# Fitting a nanobody to a Sutterella peptidase domain

A surface that mixes oily side chains, charges and exposed backbone poses a chemical problem: a binder must cover the oily parts while replacing the hydrogen bonds that polar groups lose as water leaves. Here that surface belongs to a Peptidase S24/S26A/S26B/S26C domain-containing protein from Sutterella, and the binder is a 119-residue nanobody. Binding is never measured; every structure and outcome is a computed prediction.

Target sequence: MTPSPAPDELKPQSSVRRRMGLVCRNTHRYQLVRLSLFAGCGFPSPAADCRDERVTLDQILVRRPLSSFLIEVDGDAMADAGILAGDILVIDRSAEQRSGSIVLASYLGEFVVRRLRFDAKGKPELHAENSQYRTAVIRPREGDQFDIEGVAVGLTRELT

Starting nanobody: QVQLVESGGGLVQAGGSLRLSCAASGSTISDNAVGWYRQAPGKQRELVAAIMRFGWKTYADSVKGRFTISRDNAKNTVYLQMNSLKPGDTAVYYCNLRISEYLELTDYWGQGTQVTVSS

Residues are numbered sequentially along each chain, not by an antibody scheme. Each round mutates the parent sequence, meaning the best design so far, within its binding loops, CDR1, CDR2 and CDR3.

## Round 1: F54V+Y59G

Problem: In which direction does F54V+Y59G push binding?

Solution: Upward, in the prediction. In CDR2, Phe54 lies against target Gln97, Pro124, Phe146, Asp147 and Ile148; valine keeps only Gln97 and Ile148. Binder Tyr59 grazes the target, whereas Gly59 makes a backbone hydrogen bond to target Glu142.

Binder Met52 also gains target Phe146, and binder Trp56 gains target Phe118 and Ile148. Removing bulk may let the whole loop settle, though neither mutation can be credited alone. Both enter the parent sequence.

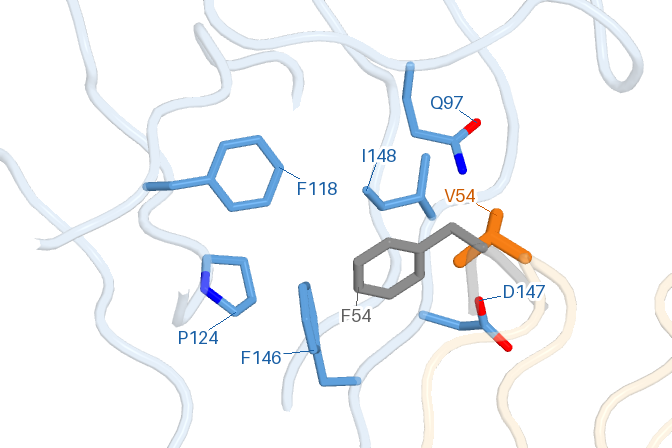
F54V near target Gln97, Phe146 and Ile148, with the old side chain gray, the new one orange and target residues blue. Each close-up shows one of several predicted models, with close polar atoms joined by dashes; a bond that most other predictions lack is treated as absent in the text.

## Round 2: L103D+L105Y

Problem: Evaluate L103D+L105Y: better binder, worse binder, or equivalent?

Solution: A far worse predicted binder. In CDR3, Leu103 nestles among target Val16, Arg19, Phe69, Leu104, Phe111 and Glu149, and binder Leu105 also meets Phe111. The variant cannot be placed reliably, so its contacts are unknown. Burying aspartate among oily groups and beside a glutamate is probably costly, and tyrosine may add crowding. The parent sequence stays.

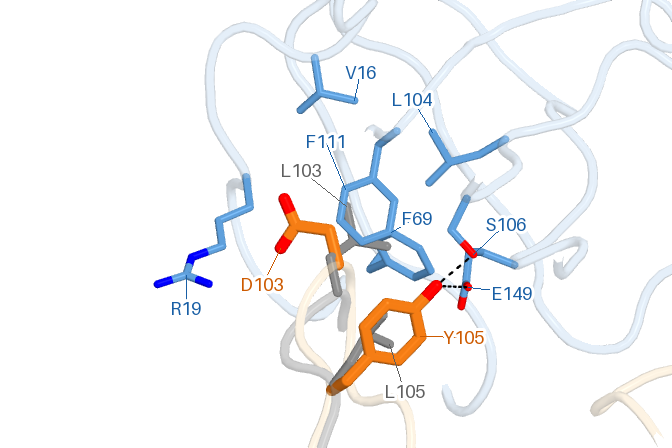
L103D+L105Y with target Arg19, Phe69, Phe111 and Glu149.

## Round 3: R53L+Y102R

Problem: Would you expect R53L+Y102R to help this binder engage the target?

Solution: No, it is expected to hinder engagement severely. Binder Arg53 hydrogen-bonds to the backbone of target Arg93 and Ile148, despite Arg93's like charge. Binder Tyr102 rests on target Leu22 and Phe69. No dependable complex emerges, perhaps because leucine's side chain cannot donate those bonds and the new arginine brings charge to an oily patch. Neither is kept.

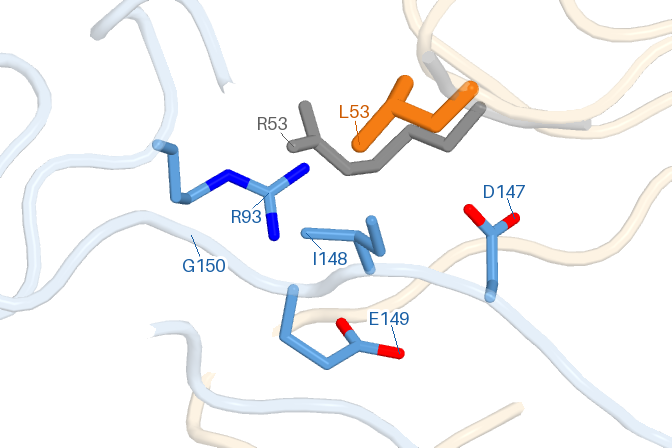
R53L laid onto the parent's pose, with target Arg93, Asp147 and Ile148.

## Round 4: V54A+Y102N

Problem: With V54A+Y102N, does the binder become less sticky toward the target?

Solution: Yes, much less sticky in the model, which finds no convincing fit. Alanine offers target Gln97 and Ile148 less surface than valine, and asparagine lacks the ring that covers target Leu22 and Phe69. Lost packing is a plausible cause, and the pair is dropped.

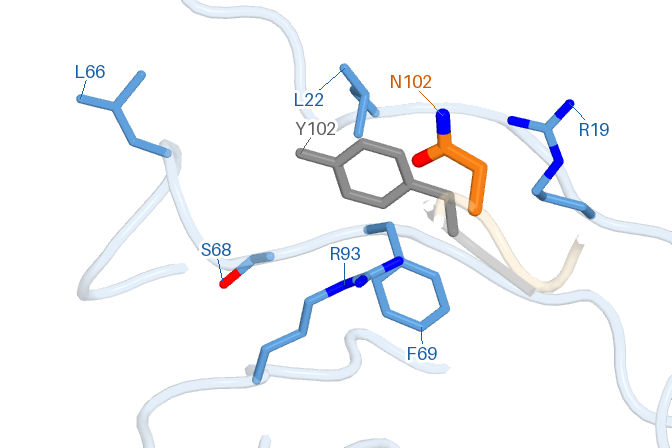
Y102N with target Arg19, Leu22 and Phe69.

## Round 5: R98F+L105Y

Problem: Is R98F+L105Y favourable or unfavourable for binding?

Solution: Strongly unfavourable, as predicted here. In CDR3, Arg98 leans on target Gln145 and Leu105 on target Phe111. The variant's placement is uncertain, but rigid rings may fit poorly where these side chains sit. L105Y has now appeared in two large losses, always with a partner, so it remains only a suspect. The parent sequence stands.

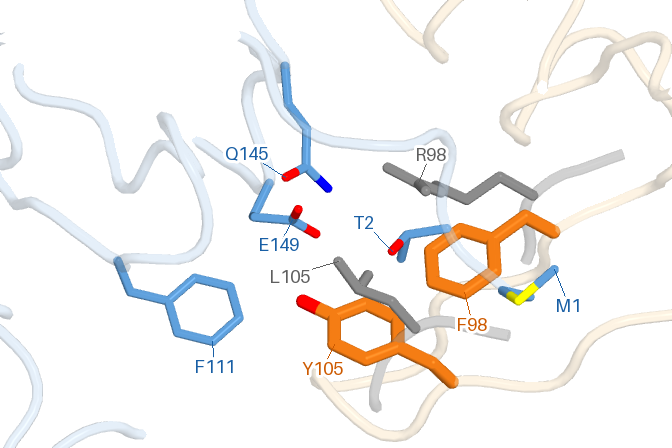
R98F+L105Y with target Phe111, Gln145 and Glu149.

## Round 6: V54H+G59K

Problem: Does V54H+G59K leave binding unchanged?

Solution: No, predicted binding falls sharply, and no reliable arrangement is found. Histidine puts a larger, polar ring where binder Val54 meets target Gln97 and Ile148. Lysine may restrict the backbone shape that lets binder Gly59 bond to target Glu142. Either could undo the earlier gain, and both are discarded.

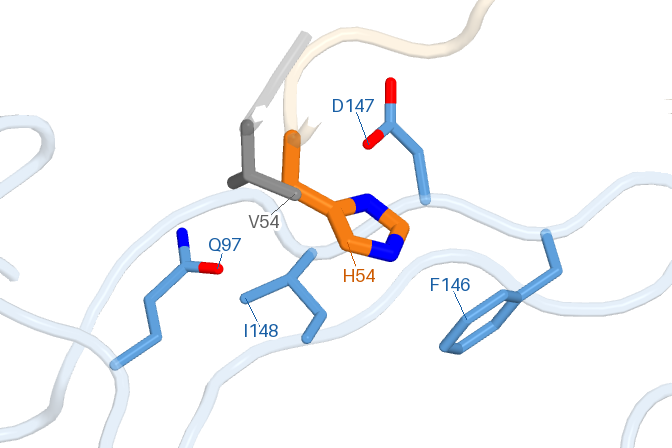
V54H with target Gln97, Phe146 and Ile148.

## Round 7: R98Y+L103V

Problem: Which way does R98Y+L103V move binding?

Solution: Steeply downward, by computation, with no trustworthy contacts to inspect. Valine remains oily but is shorter than binder Leu103, so it may underfill the site around target Phe69, Leu104 and Phe111. Replacing binder Arg98 beside target Gln145 could matter just as much. Neither mutation carries forward.

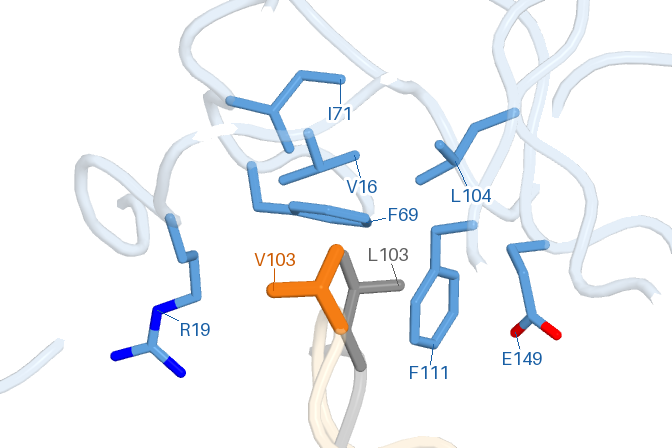
L103V with target Val16, Phe69, Leu104 and Phe111.

## Round 8: M52L+V54K

Problem: Does M52L+V54K make a better, worse or equivalent binder?

Solution: A much worse one in the model, which leaves its position unresolved. Binder Met52 lies along target Phe146 and Asp147, a contour that branched leucine may follow poorly. Lysine brings length and charge to valine's spot beside target Ile148. The parent sequence is retained.

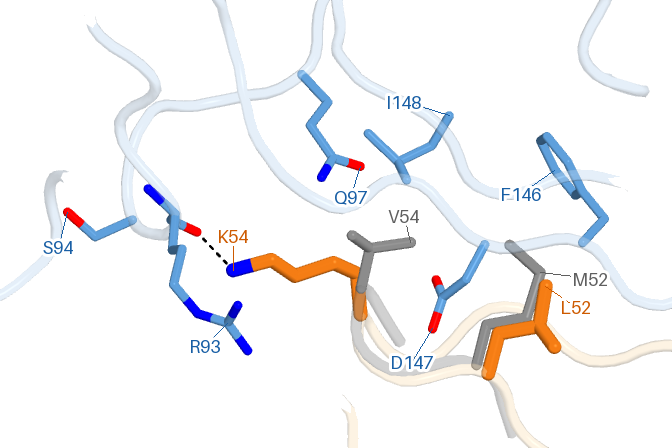
M52L+V54K with target Gln97, Phe146, Asp147 and Ile148.

## Round 9: W56M+E104Y

Problem: Should W56M+E104Y help the binder engage?

Solution: No, predicted engagement suffers greatly. In CDR2, Trp56 spans target Leu116, Phe118, Pro124 and Ile148; methionine reaches only Phe118. In CDR3, Tyr104 still touches target Arg19 but loses glutamate's salt bridge.

Binder Thr58 and Gly59 also lose their hydrogen bonds to target Glu142, which instead pairs with framework Lys64. That salt bridge apparently cannot repay losses in both loops, and the pair is rejected.

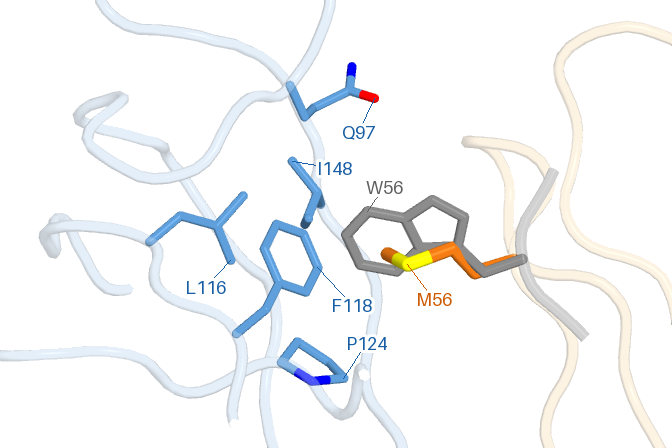
W56M with target Leu116, Phe118, Pro124 and Ile148.

## Round 10: A33S+T58R

Problem: Does the A33S+T58R variant become less sticky toward the target?

Solution: No, it is predicted to be stickier. Binder Thr58 hydrogen-bonds to target Glu142; Arg58 bonds to the backbone of target Arg141, Glu142 and Asp144 and lies against Glu142 and Phe146. Arginine's reach and multiple donors suit a loop presenting carbonyl oxygens.

CDR1 position 33 only brushes target Asp147 before and after, while binder Leu103 loses contact with target Glu149. Arginine is the likelier contributor, although untested alone. Both mutations join the parent sequence.

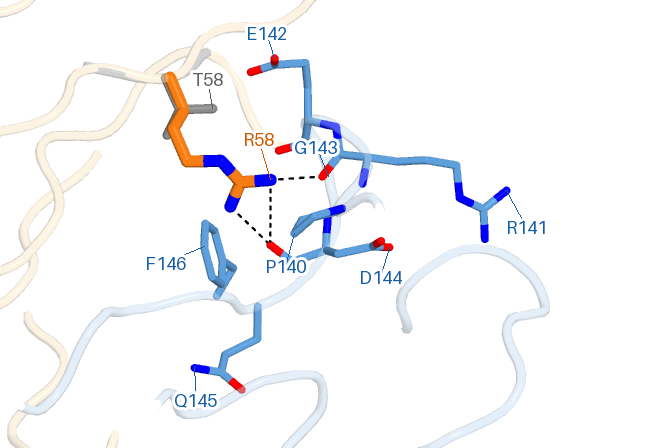
T58R with target Arg141, Glu142, Asp144 and Phe146.

## Round 11: S33D+M52Q

Problem: Would you call S33D+M52Q favourable or unfavourable for binding?

Solution: Very unfavourable in the prediction, with no settled binding mode. Aspartate at binder position 33 may repel nearby target Asp147. Glutamine roughly matches methionine's length but offers target Phe146 a polar amide in place of an oily tip. The parent sequence stays.

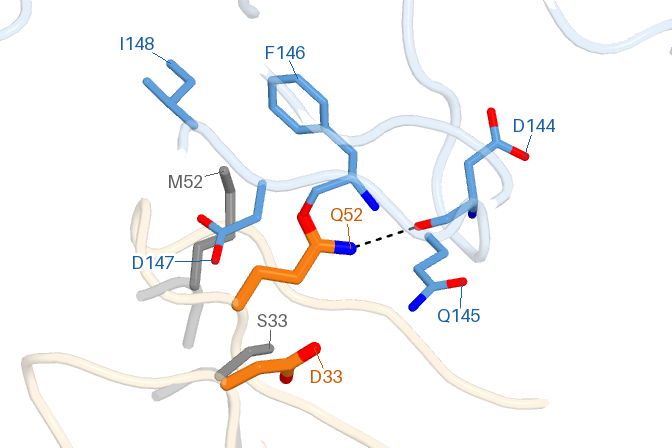
S33D+M52Q with target Phe146 and Asp147.

## Round 12: G59A+S100G

Problem: Is binding the same after G59A+S100G?

Solution: No, modelled binding goes down. Binder Ala59 preserves the backbone bond to target Glu142, which framework Lys64 now touches. In CDR3, Ser100's hydrogen bond to target Glu149 disappears, and glycine makes no lasting contact. The missing hydroxyl, or a floppier loop, seems the likelier cause, though alanine is not cleared. Neither is kept.

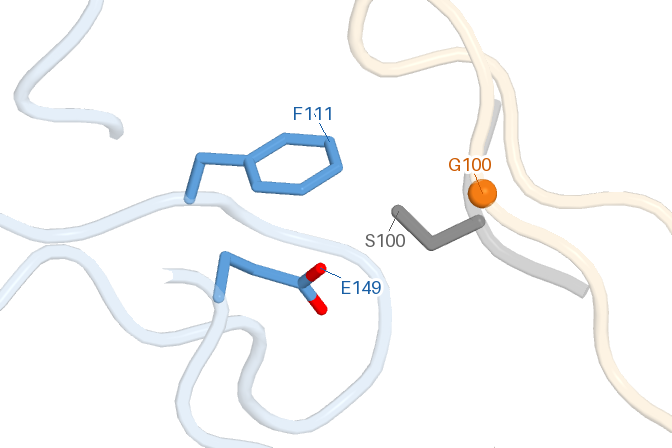
S100G with target Phe111 and Glu149.

## Round 13: M52N+V54H

Problem: In which direction does M52N+V54H shift binding?

Solution: Far downward, according to the model, which cannot dock the variant with confidence. Short, polar asparagine probably loses methionine's packing against target Phe146. Histidine again replaces the valine beside target Ile148 and again accompanies a large loss, without being isolated. Both are set aside.

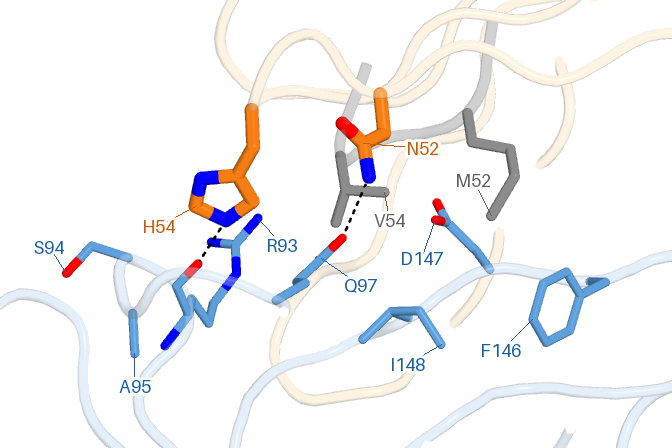
M52N+V54H with target Gln97, Phe146, Asp147 and Ile148.

## Round 14: D31R+R58Y

Problem: How does D31R+R58Y rate as a binder: better, worse or equivalent?

Solution: Far worse by prediction, with no credible bound structure. Tyrosine's single hydroxyl is unlikely to replace binder Arg58's bonds to the backbone of target Arg141, Glu142 and Asp144. In CDR1, Asp31 skims target Arg93, so reversing its charge may add repulsion. The parent sequence holds.

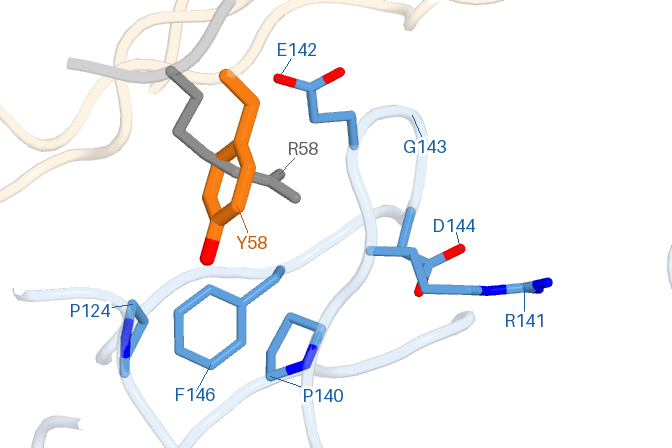
R58Y with target Arg141, Glu142, Asp144 and Phe146.

## Round 15: E101D+L105I

Problem: Would you expect E101D+L105I to aid engagement?

Solution: Yes, it is predicted to help. Binder position 101 has no stable target contact with either acid, and Ile105 meets target Phe111 as leucine does. Binder Leu103 regains contact with target Glu149. These contacts explain little; a subtle adjustment of CDR3 is possible. Both mutations enter the parent sequence.

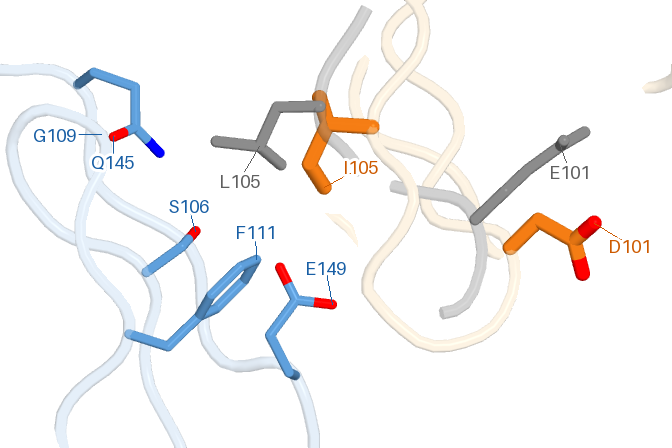
E101D+L105I with target Phe111, Gln145 and Glu149.

## Round 16: R98G+L103F

Problem: With R98G+L103F, does the binder lose stickiness?

Solution: Yes, a great deal in the prediction, and its placement becomes unreliable. In the parent sequence, Arg98 touches target Gln145 and forms a salt bridge with target Asp147; glycine has no side chain for either job. Phenylalanine may be too bulky for binder Leu103's site among target Val16, Phe69 and Phe111. The pair is dropped.

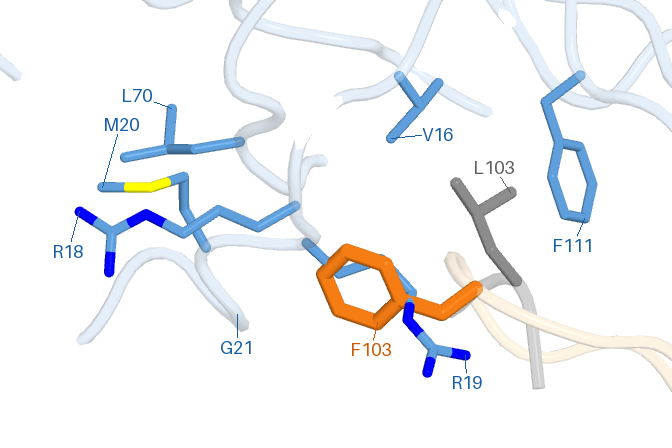
L103F laid onto the parent's pose, with target Val16, Arg19 and Phe111.

## Round 17: D31W+Y102W

Problem: Does D31W+Y102W leave binding where it is?

Solution: No, computed binding goes down. Binder Trp102 keeps tyrosine's contacts with target Leu22 and Phe69, adds target Ser67 and Arg93, and makes a backbone hydrogen bond to target Arg19. Binder Trp31, like aspartate, only grazes target Arg93. The contacts do not explain the decline, though losing negative charge near Arg93 might contribute. The parent sequence stays.

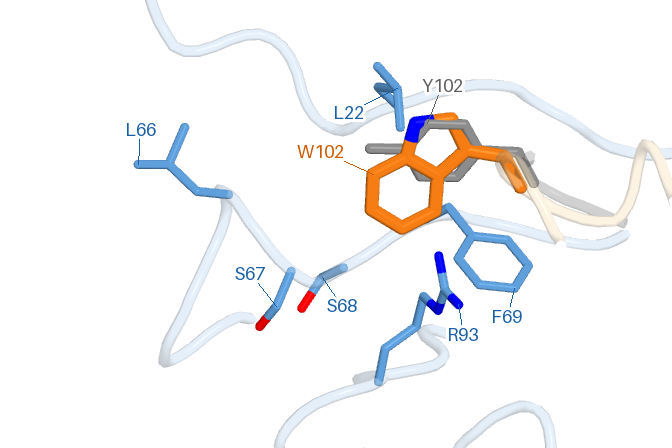
Y102W with target Leu22, Ser67, Phe69 and Arg93.

## The final design

The best design comes from round 15 and carries A33S+F54V+T58R+Y59G+E101D+L105I. It is predicted to bind far better than the starting nanobody, through a confidently modelled interface.

Final sequence: QVQLVESGGGLVQAGGSLRLSCAASGSTISDNSVGWYRQAPGKQRELVAAIMRVGWKRGADSVKGRFTISRDNAKNTVYLQMNSLKPGDTAVYYCNLRISDYLEITDYWGQGTQVTVSS

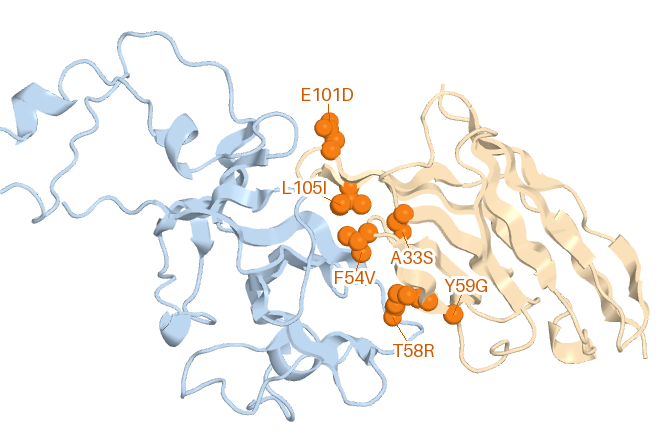
The final complex, with the target pale blue, the binder pale orange and side chains that differ from the start as orange spheres.

## What this target wants

In CDR2, the predictions favour flexible, oily Met52 against target Phe146, compact Val54 against target Ile148, and broad Trp56 across target Leu116, Phe118 and Pro124. Binder Arg53 and Arg58 supply hydrogen bonds to the target's backbone, while small Gly59 bonds through its own backbone to target Glu142.

In CDR3, they favour medium-sized aliphatic side chains, Leu103 and Ile105, around target Phe111, and aromatic Tyr102 over target Leu22 and Phe69. Polar partners complete the site: binder Arg98 with target Asp147, binder Ser100 with target Glu149, and binder Glu104 with target Arg19.

Because the mutations come in pairs, each single-position preference is an inference. With that caution, the predictions argue against putting charged or polar groups at binder positions 52, 54 and 103, resizing Leu103, shrinking Trp56, or removing the side chains that make those hydrogen bonds and salt bridges. They favour matched shape and chemistry over sheer bulk.